# Substitutions in a nanobody against an EthD family reductase

The target is an EthD family reductase from Alphaproteobacteria.

Target sequence: MLTLCAYYEGDVPEGDRQRFDDHVRNIHLPLVARYPGLHSLRYHRGTPWNGAGPDHYLAFELGFASRADFDRAMASDIRRQAREDVGNFLPLFRGTVRHVLHETDDIPVPG

Starting nanobody, numbered sequentially along the chain: EVQLVESGGGVVQPGGSLRLSCVASRIDLKDKIMAWYRQTPGNQRDWLATITMAGRTTYADSVKGRFTVSRDNAKNTVYLQMNSLRPEDTALYYCRDLFDDYWGQGTLVTVSS

Co-folded model of the target and the binder:
């Protein structure tokens, strides 16, 4: 499996936070959910670990069953539309967006 | 190394116009969403305008109708046309590559009566 993560490392000023969060959840993520070949979509909000962090405000996690599914999604018109939509909310974000592609194996949990 | 270089700033009277340029090297702007920001001393950078890869534009309320963002991908350049300038528009103006979070060094605009 492949997992593409986008880490939003930074913050949104308090006055813009609701507008940013509402657009991401109600417009952007539903658009990303329409990617052809997408197997799973998760939305992570950063929370402190041992009194430190979080290092990221939010993260998107896009799961794909195969390289072929990933390639189809990345070449799709829906993905082009999602990249265009970033212009509606990312200007409010103070920080960087870092993309990481993982090869993912599921490890069974006993029980 | 990637560089964004703003130019076109200067001193102008209220009601005047300026056109700022942001020239990129070592990246292709055709694949980038680009934005303009401004900053006054002691304050955060304020977003002004965004232009997407498809050329769709959005503006902050404070500049809508007065500022126009555009791009020329053949020249690897983004522009900010500023009309009807006011003293409150005095600031250091920056361009930004949103996806990669690259910033220019800024170009100063002073609007004085």
């Amino acid at each position: 499996m492949l997992t593409l993560c986008a880490y939003y490392e930074g913050d949104v000023p308090e006055g813009d936070r609701q507008r940013f969060d509402d657009h991401v959840r109600n417009i952007h993520l539903p658009l990303v959910a329409r990617y052809p070949g997408l197997h799973s979509l998760r939305y992570h909000r950063g929370t402190p670990w041992n009194g430190a962090g979080p290092d990221h405000y939010l993260a998107f996690e896009l799961g794909f069953a195969s390289r072929a599914d990933f390639d189809r999604a990345m070449a799709s018109d829906i993905r082009r539309q999602a990249r265009e939509d970033v212009g509606n909310f990312l200007p409010l974000f103070r920080g960087t967006v870092r993309h990481v592609l993982h090869e993912t194996d599921d490890i069974p949990v006993p029980g | 190394e990637v560089q964004l270089v703003e130019s076109g700033g200067g001193v102008v009277q209220p009601g005047g116009s300026l056109r700022l340029s942001c020239v990129a090297s070592r990246i292709d702007l055709k694949d980038k969403i680009m934005a303009w920001y401004r900053q006054t001393p002691g304050n955060q950078r304020d977003w002004l305008a965004t232009i997407t890869m498809a050329g769709r534009t959005t503006y902050a309320d404070s500049v809508k109708g007065r500022f126009t963002v555009s791009r020329d991908n053949a020249k690897n350049t983004v522009y900010l046309q500023m009309n009807s300038l006011r003293p409150e528009d005095t600031a250091l103006y920056y361009c930004r590559d949103l996806f990669d979070d690259y910033w220019g060094q800024g170009t100063l605009v002073t609007v004085s009566s």

All structures here, and every gain, loss or tie in binding, are computed rather than measured.

## R56Q and F99S

The parent, meaning the best design so far, is initially the starting nanobody. Its Arg56 in CDR2 hydrogen-bonds to target Asn88, and Phe99 in CDR3 packs against target Arg83 and Val86.

In the R56Q/F99S variant, the binder's predicted hold on the target is weaker, so the parent stays. Gln56 only grazes target Glu84, and Ser99 makes no stable contact. Serine probably cannot cover the helix surface as an aromatic ring does, though either substitution could contribute.

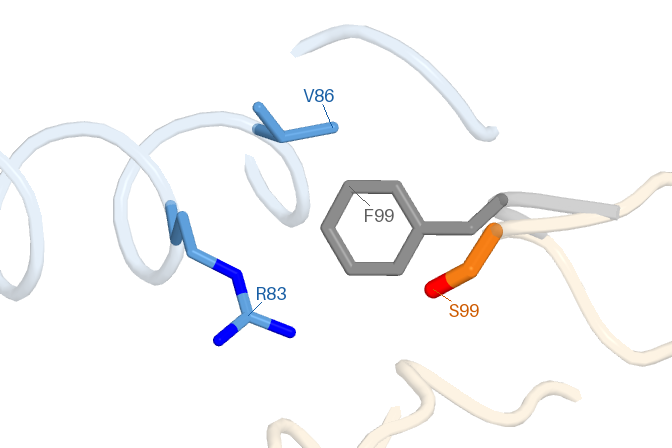
F99S beside target Arg83 and Val86, with the old side chain gray, the new one orange and target residues blue. Dashes in these pictures mark polar contacts in a single prediction; the discussion ignores those that don't recur across predictions.

## A54G

Ala54 in CDR2 hydrogen-bonds to target Glu84 through its backbone.

A54G is a predicted setback and is dropped. Gly54 keeps the bond, but binder Thr50 loses its packing on target Pro91. Glycine allows more backbone conformations, so it may loosen the loop.

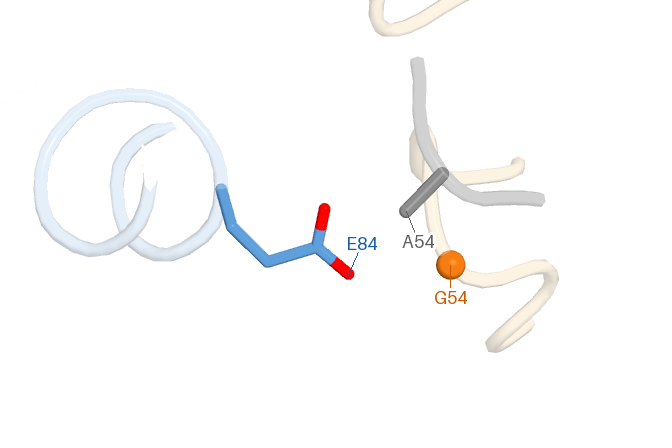
A54G with target Glu84.

## T50A, M53L and D101P

In CDR2, Thr50 packs on target Pro91, while Met53 lies against target Arg83 and Glu84 and bonds to the latter through its backbone. Asp101 in CDR3 brushes target Gly95 and Thr96.

Bearing these substitutions, the binder is predicted to bind much less strongly, and the parent stands. No reliable binding arrangement emerges, leaving no contacts to inspect. Reduced packing at position 50 and a proline constraining CDR3 are both plausible causes.

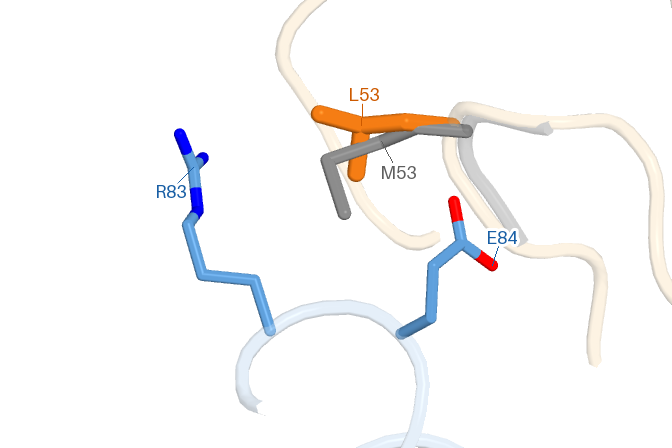
M53L next to target Arg83 and Glu84.

## L29V, D100H and D101N

Neither Leu29 in CDR1 nor Asp100 in CDR3 touches the target consistently, and Asp101 only skims the target strand at Gly95 and Thr96.

Placed in the parent, these substitutions shift predicted binding favorably, and all are carried forward. Asn101 packs on target Thr96, while Val29 and His100 make no lasting contact. Binder Trp47 gains packing on target Leu92, and binder Asp31 loses its backbone bond to target Arg83. An uncharged amide may settle against the strand more easily than a carboxylate, which is costly to strip of water, but its share of the gain is unknown.

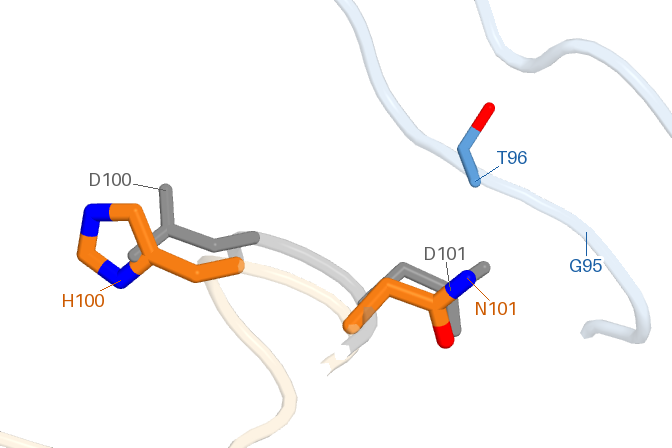
D101N and D100H with target Gly95 and Thr96.

## I33L, T50S and R56I

Ile33 in CDR1 packs on target Val86 and Gly87, and Thr50 on target Pro91. In this parent, Arg56 hydrogen-bonds to the backbone of target Glu84.

In terms of predicted binding, the variant is a large step backward and is discarded. Leu33 keeps its partners and also reaches target Leu90, but Ser50 and Ile56 barely meet target Pro91 and Glu84, respectively. Losing threonine's methyl group and arginine's hydrogen bond may outweigh the added contact, or leucine may simply fit less well.

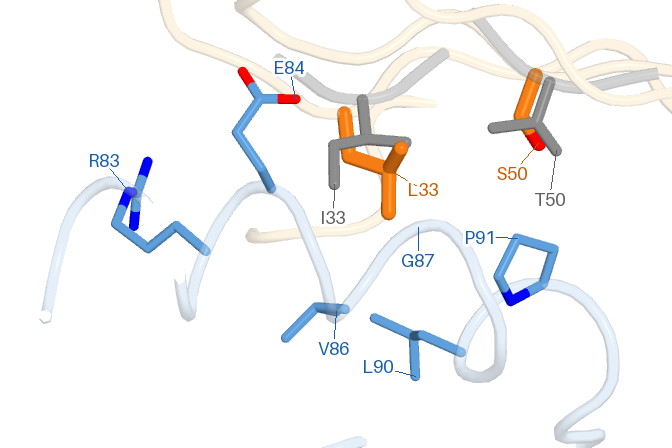
I33L and T50S among target Arg83, Glu84, Val86, Gly87, Leu90 and Pro91.

## T50I, R56Y and L98I

Thr50 rests on target Pro91, and Arg56 bonds to the backbone of target Glu84. Leu98 in CDR3 packs on target Leu90 and Pro91.

This form of the binder is predicted to grip far less tightly and is not kept. The model cannot place it with confidence. Isoleucine is bulkier than threonine and branches closer to the backbone than leucine, so crowding around target Pro91 is possible, although Tyr56 could also interfere.

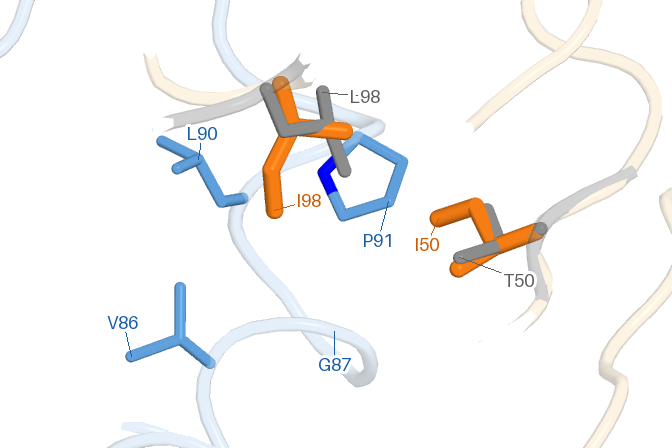
L98I and T50I, laid onto the parent's pose, with target Val86, Gly87, Leu90 and Pro91.

## I33D and N101I

Ile33 covers target Val86 and Gly87, and Asn101 packs on target Thr96.

In this variant, the predicted hold is much weaker, with no dependable pose, and the parent remains. Aspartate would put a charge against a nonpolar patch of helix, a likely penalty that cannot be separated from the effect of Ile101.

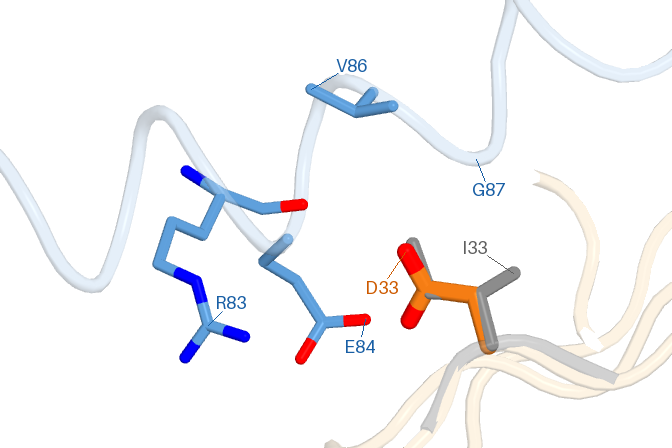
I33D, overlaid on the parent's pose, near target Arg83, Glu84, Val86 and Gly87.

## M53S and N101W

Met53 lies along target Arg83 and Glu84, while Asn101 sits against target Thr96.

The pair is a major predicted setback and is set aside. The complex has no trustworthy geometry. Serine is probably too short to cover the carbon stems of those charged target residues, and tryptophan may be too large beside the strand.

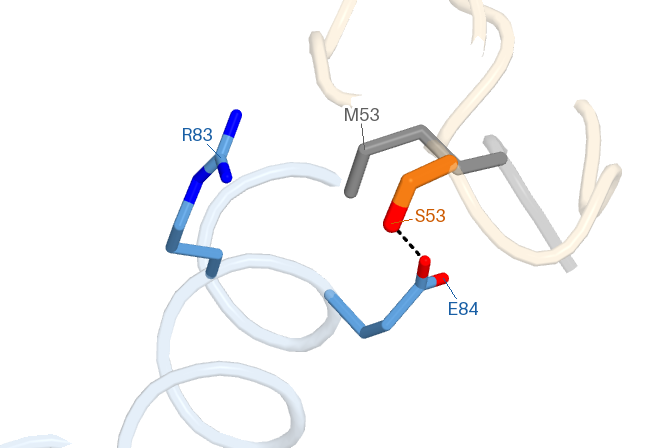
M53S alongside target Arg83 and Glu84.

## R96Y

Binder Arg96 in CDR3 hydrogen-bonds to the backbone of target Gly95.

Bearing R96Y, the binder is expected to bind far less strongly, so arginine stays. No confident placement is found. As the only substitution, it suggests that a rigid ring cannot stand in for arginine's long, flexible, positively charged side chain here.

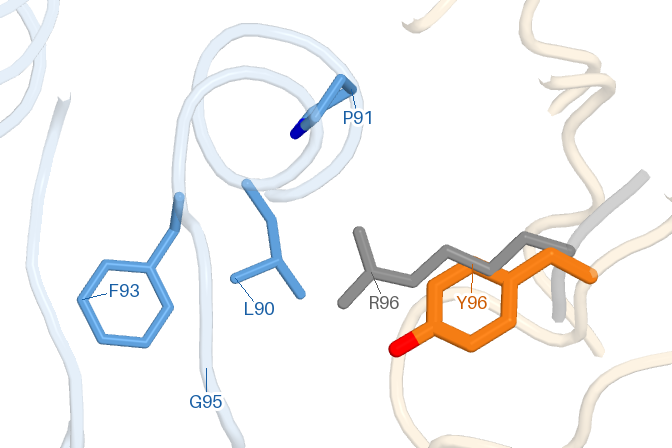
R96Y with target Leu90, Pro91, Phe93 and Gly95.

## M34I

Met34 in CDR1 has no steady contact with the target.

M34I shifts predicted binding favorably and joins the parent. Ile34 makes no steady contact either, and binder Trp47 and Thr50 lose their packing on target Leu92 and Pro91, respectively. The contacts do not explain the gain. This position usually faces a nanobody's core, so isoleucine may help support the loop.

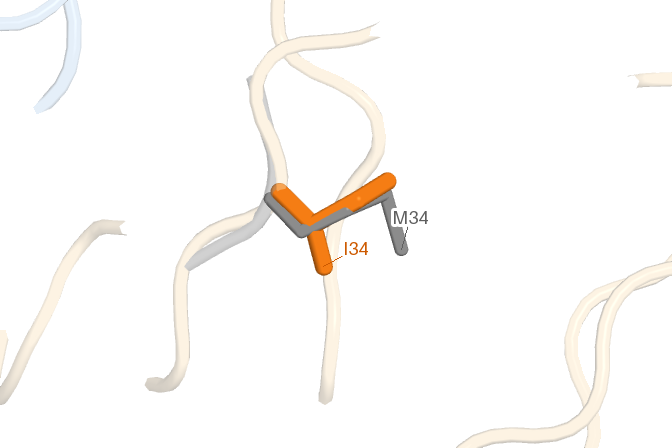
M34I, with no target residue close enough to draw.

## R56K

Arg56 now hydrogen-bonds to target Asn88 and to the backbone of target Glu84.

In terms of predicted binding, R56K is about level with the parent, which is retained. Lys56 only brushes target Asn88. Arginine's hydrogen bonds therefore seem dispensable, at least when the positive charge is preserved, which makes them a less convincing explanation for earlier losses.

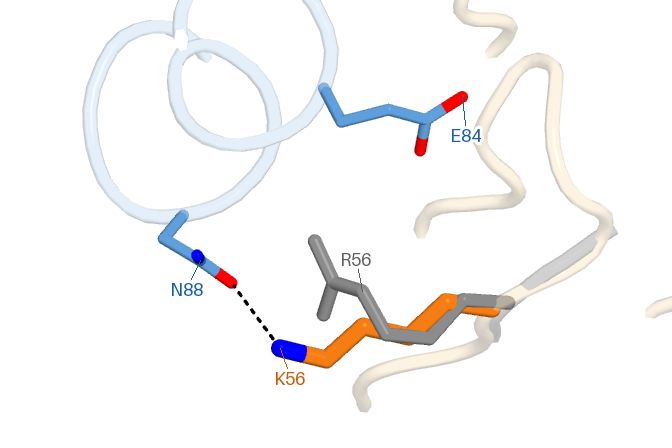
R56K beside target Glu84 and Asn88.

## R96Y with Ile34 present

In the current parent, binder Arg96 only lightly touches target Leu90, Pro91, Phe93 and Gly95.

The R96Y form is predicted to grip much less tightly and is again dropped. Tyr96 just grazes target Gly95, and binder Arg56 loses its bond to the backbone of target Glu84. Binder Trp47, Thr50 and Thr52 gain packing on target Leu92, Pro91 and Glu84, respectively, without rescuing the variant. Arginine's charge or shape may matter even when its direct contacts are faint.

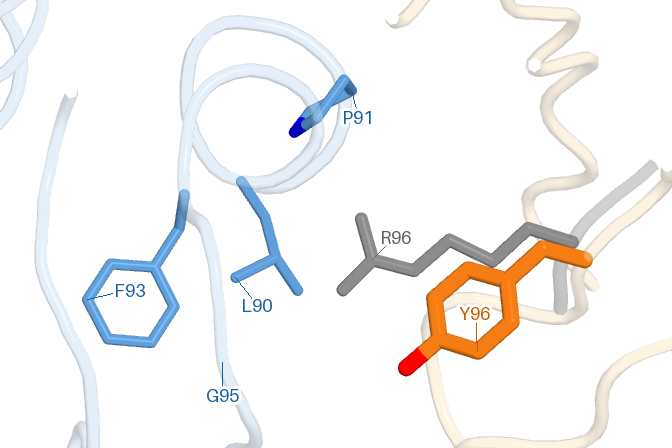
R96Y in the Ile34 parent, near target Leu90, Pro91, Phe93 and Gly95.

## K30E and K32E

Lys30 and Lys32 in CDR1 make no persistent contact with the target.

In the K30E/K32E variant, the predicted hold is stronger, and it becomes the parent. Neither glutamate contacts the target steadily, though binder Thr50 regains its packing on target Pro91. A more negative CDR1 may complement the target helix bearing Arg80 and Arg83, but no salt bridge appears to support that inference.

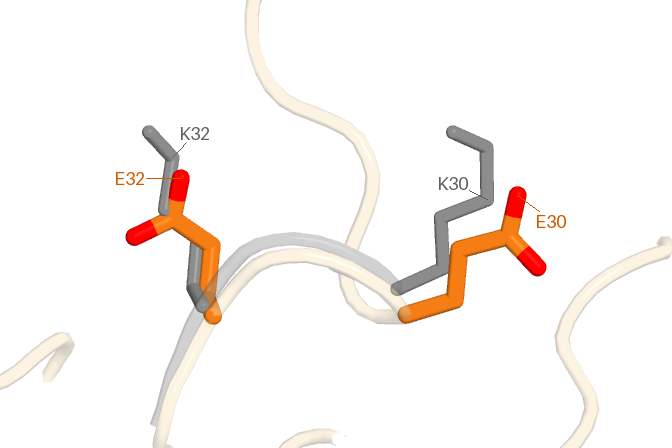
K30E and K32E, with no target residue near enough to show.

## F99R and N101G

Phe99 packs on target Arg83 and Val86. Asn101 now hydrogen-bonds to the backbone of target Gly95.

This pair is a predicted setback and is not adopted. Arg99 brings a positive charge close to target Arg83, and Gly101 has no stable contact, although binder Ala54 gains packing on target Glu84. Repulsion and the missing bond to the strand probably both cost something.

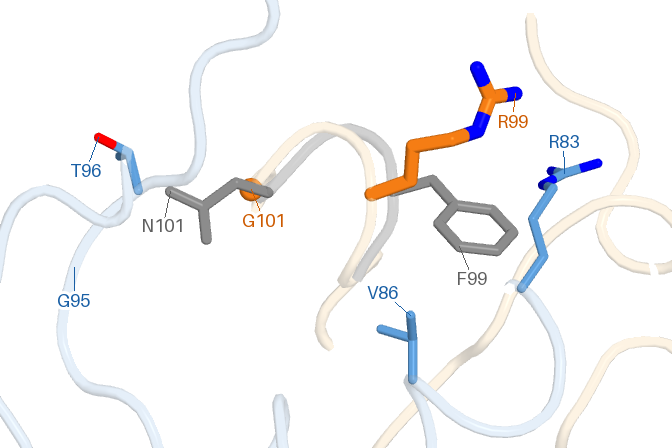
F99R and N101G with target Arg83, Val86, Gly95 and Thr96.

## R56D, L98G and F99S

Arg56 now barely reaches target Glu84. Leu98 covers target Leu90 and Pro91, and Phe99 covers target Arg83 and Val86.

Bearing these substitutions, the binder is predicted to bind much less strongly, and the parent is kept. Asp56 sits near the like charge of target Glu84, and Gly98 only skims target Leu90 and Gly95. Ser99 forms a backbone-to-backbone bond with target Val97. Binder Ala54 gains packing on target Glu84, while Asn101 loses its bond to target Gly95. The new contacts seem unable to offset repulsion and the loss of CDR3's hydrophobic side chains.

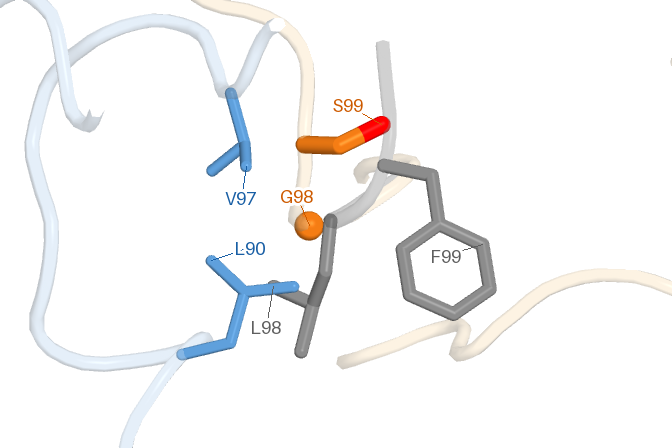
F99S and L98G with target Leu90 and Val97, the old binder laid onto the new pose.

## A54V and N101V

Ala54 bonds through its backbone to target Glu84, and Asn101 bonds to the backbone of target Gly95.

Placed in the parent, these substitutions shift predicted binding unfavorably and are left behind. Val54 keeps its bond and adds packing on target Glu84, while Val101 packs on target Thr96. Valine's side chain cannot hydrogen-bond, and extra packing may be a poor exchange for the link to the strand.

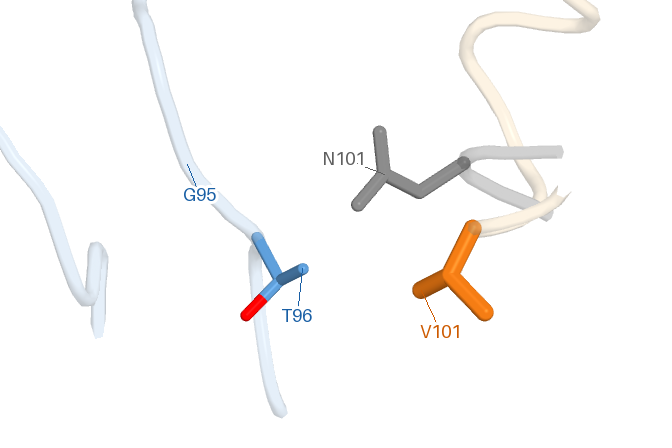
N101V next to target Gly95 and Thr96.

## T52G, A54L and N101D

Thr52 in CDR2 packs on and hydrogen-bonds to target Glu84, which also accepts a bond from Ala54's backbone. Asn101 bonds to the backbone of target Gly95.

In terms of predicted binding, this variant falls far behind the parent and is discarded. Gly52 hardly touches target Glu84, Leu54 packs on it without bonding, and Asp101 packs on target Thr96 in place of the Gly95 bond. Depriving a carboxylate of hydrogen-bond donors is probably costly, though no substitution is isolated.

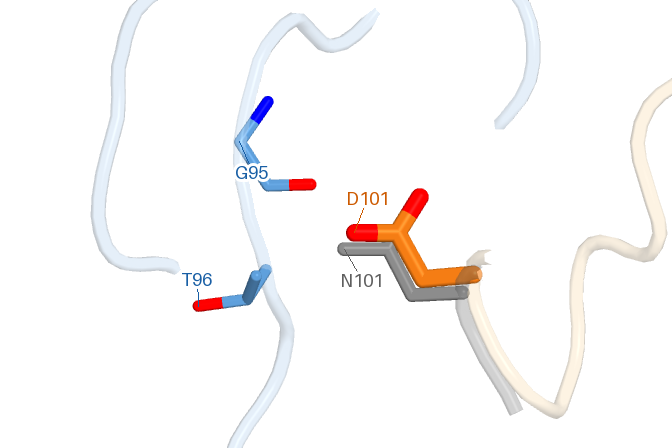
N101D with target Gly95 and Thr96.

## T52A and M53L

Thr52 bonds to and packs on target Glu84. Met53 packs on target Arg83 and Glu84, with a backbone bond to the latter.

The T52A/M53L form is predicted to grip far less tightly, so the parent stays. Leu53 preserves methionine's contacts, whereas Ala52 barely meets target Glu84. This points toward the lost threonine hydroxyl, without clearing leucine, which also appeared in an earlier unfavorable variant.

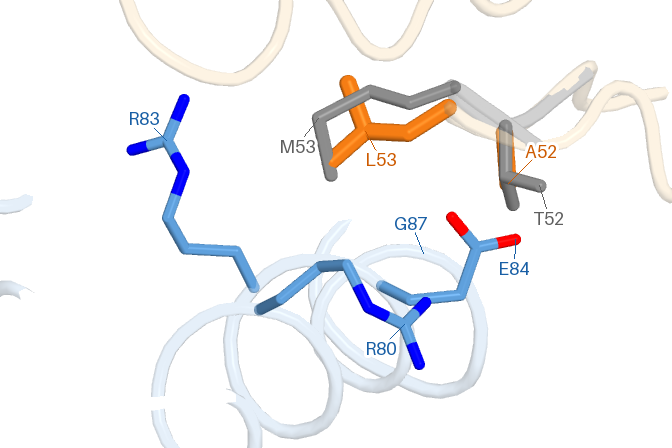
M53L and T52A among target Arg80, Arg83, Glu84 and Gly87.

## D31Y and F99L

Asp31 in CDR1 lightly touches target Arg83, and Phe99 packs on target Arg83 and Val86.

In the D31Y/F99L variant, the predicted hold is weaker, and the parent is retained. Tyr31 still only brushes target Arg83. Leu99 packs on target Val86 alone, and binder Asn101 loses its bond to target Gly95. Leucine may be too small to span the patch, and removing a negative charge from CDR1 could also hurt.

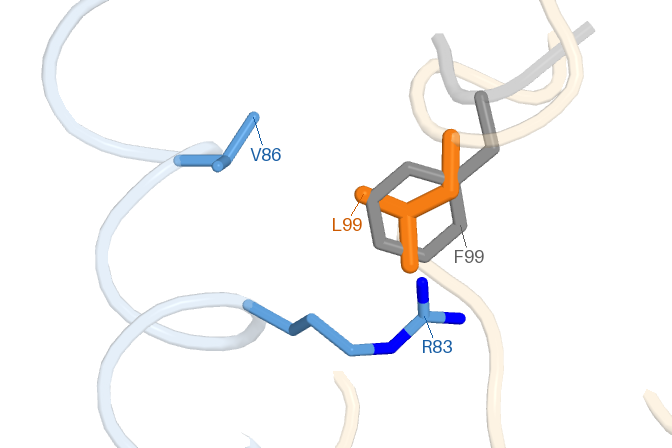
F99L beside target Arg83 and Val86.

## The final design and what the target favors

The best design carries L29V, K30E, K32E, M34I, D100H and D101N. It has a confidently modelled interface and is predicted to bind far better than the starting nanobody.

Final sequence: EVQLVESGGGVVQPGGSLRLSCVASRIDVEDEIIAWYRQTPGNQRDWLATITMAGRTTYADSVKGRFTVSRDNAKNTVYLQMNSLRPEDTALYYCRDLFHNYWGQGTLVTVSS

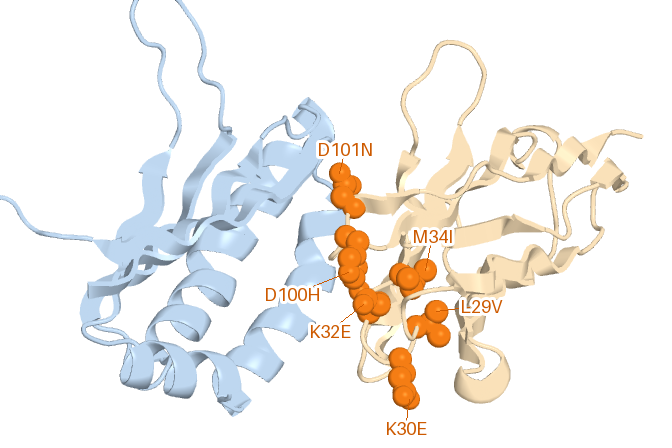
The final complex, with the target pale blue, the binder pale orange and the side chains that differ from the start as orange spheres.

Along the target's helical surface, the predictions favor hydrophobic cover: binder Ile33 on Val86 and Gly87, Met53 on Arg83 and Glu84, Leu98 on Leu90 and Pro91, and Phe99 on Arg83 and Val86. Target Glu84 also favors hydrogen-bond donors, supplied by binder Thr52 and the backbones of Met53 and Ala54. Positions 50 and 54 appear to suit small side chains such as threonine and alanine. Most of these preferences rest on combined substitutions.

At the target strand, the predictions favor binder Arg96 and Asn101, which bond to the backbone of Gly95. The framework contributes too, though it was never varied: Tyr37 and Trp47 pack on target Pro91, Tyr37 bonds to its backbone, and Gln44 packs on and bonds to target Arg94. Binder position 56 tolerates lysine as well as arginine.

The predictions disfavor tyrosine at binder position 96 and glycine at 54. Less directly, they argue against trimming the hydrophobic side chains, removing Thr52's hydroxyl, putting a charge at 33, or placing like charges beside target Arg83 or Glu84. With those features preserved, they favor changes outside the direct contacts, namely isoleucine at 34 and the glutamate pair at 30 and 32.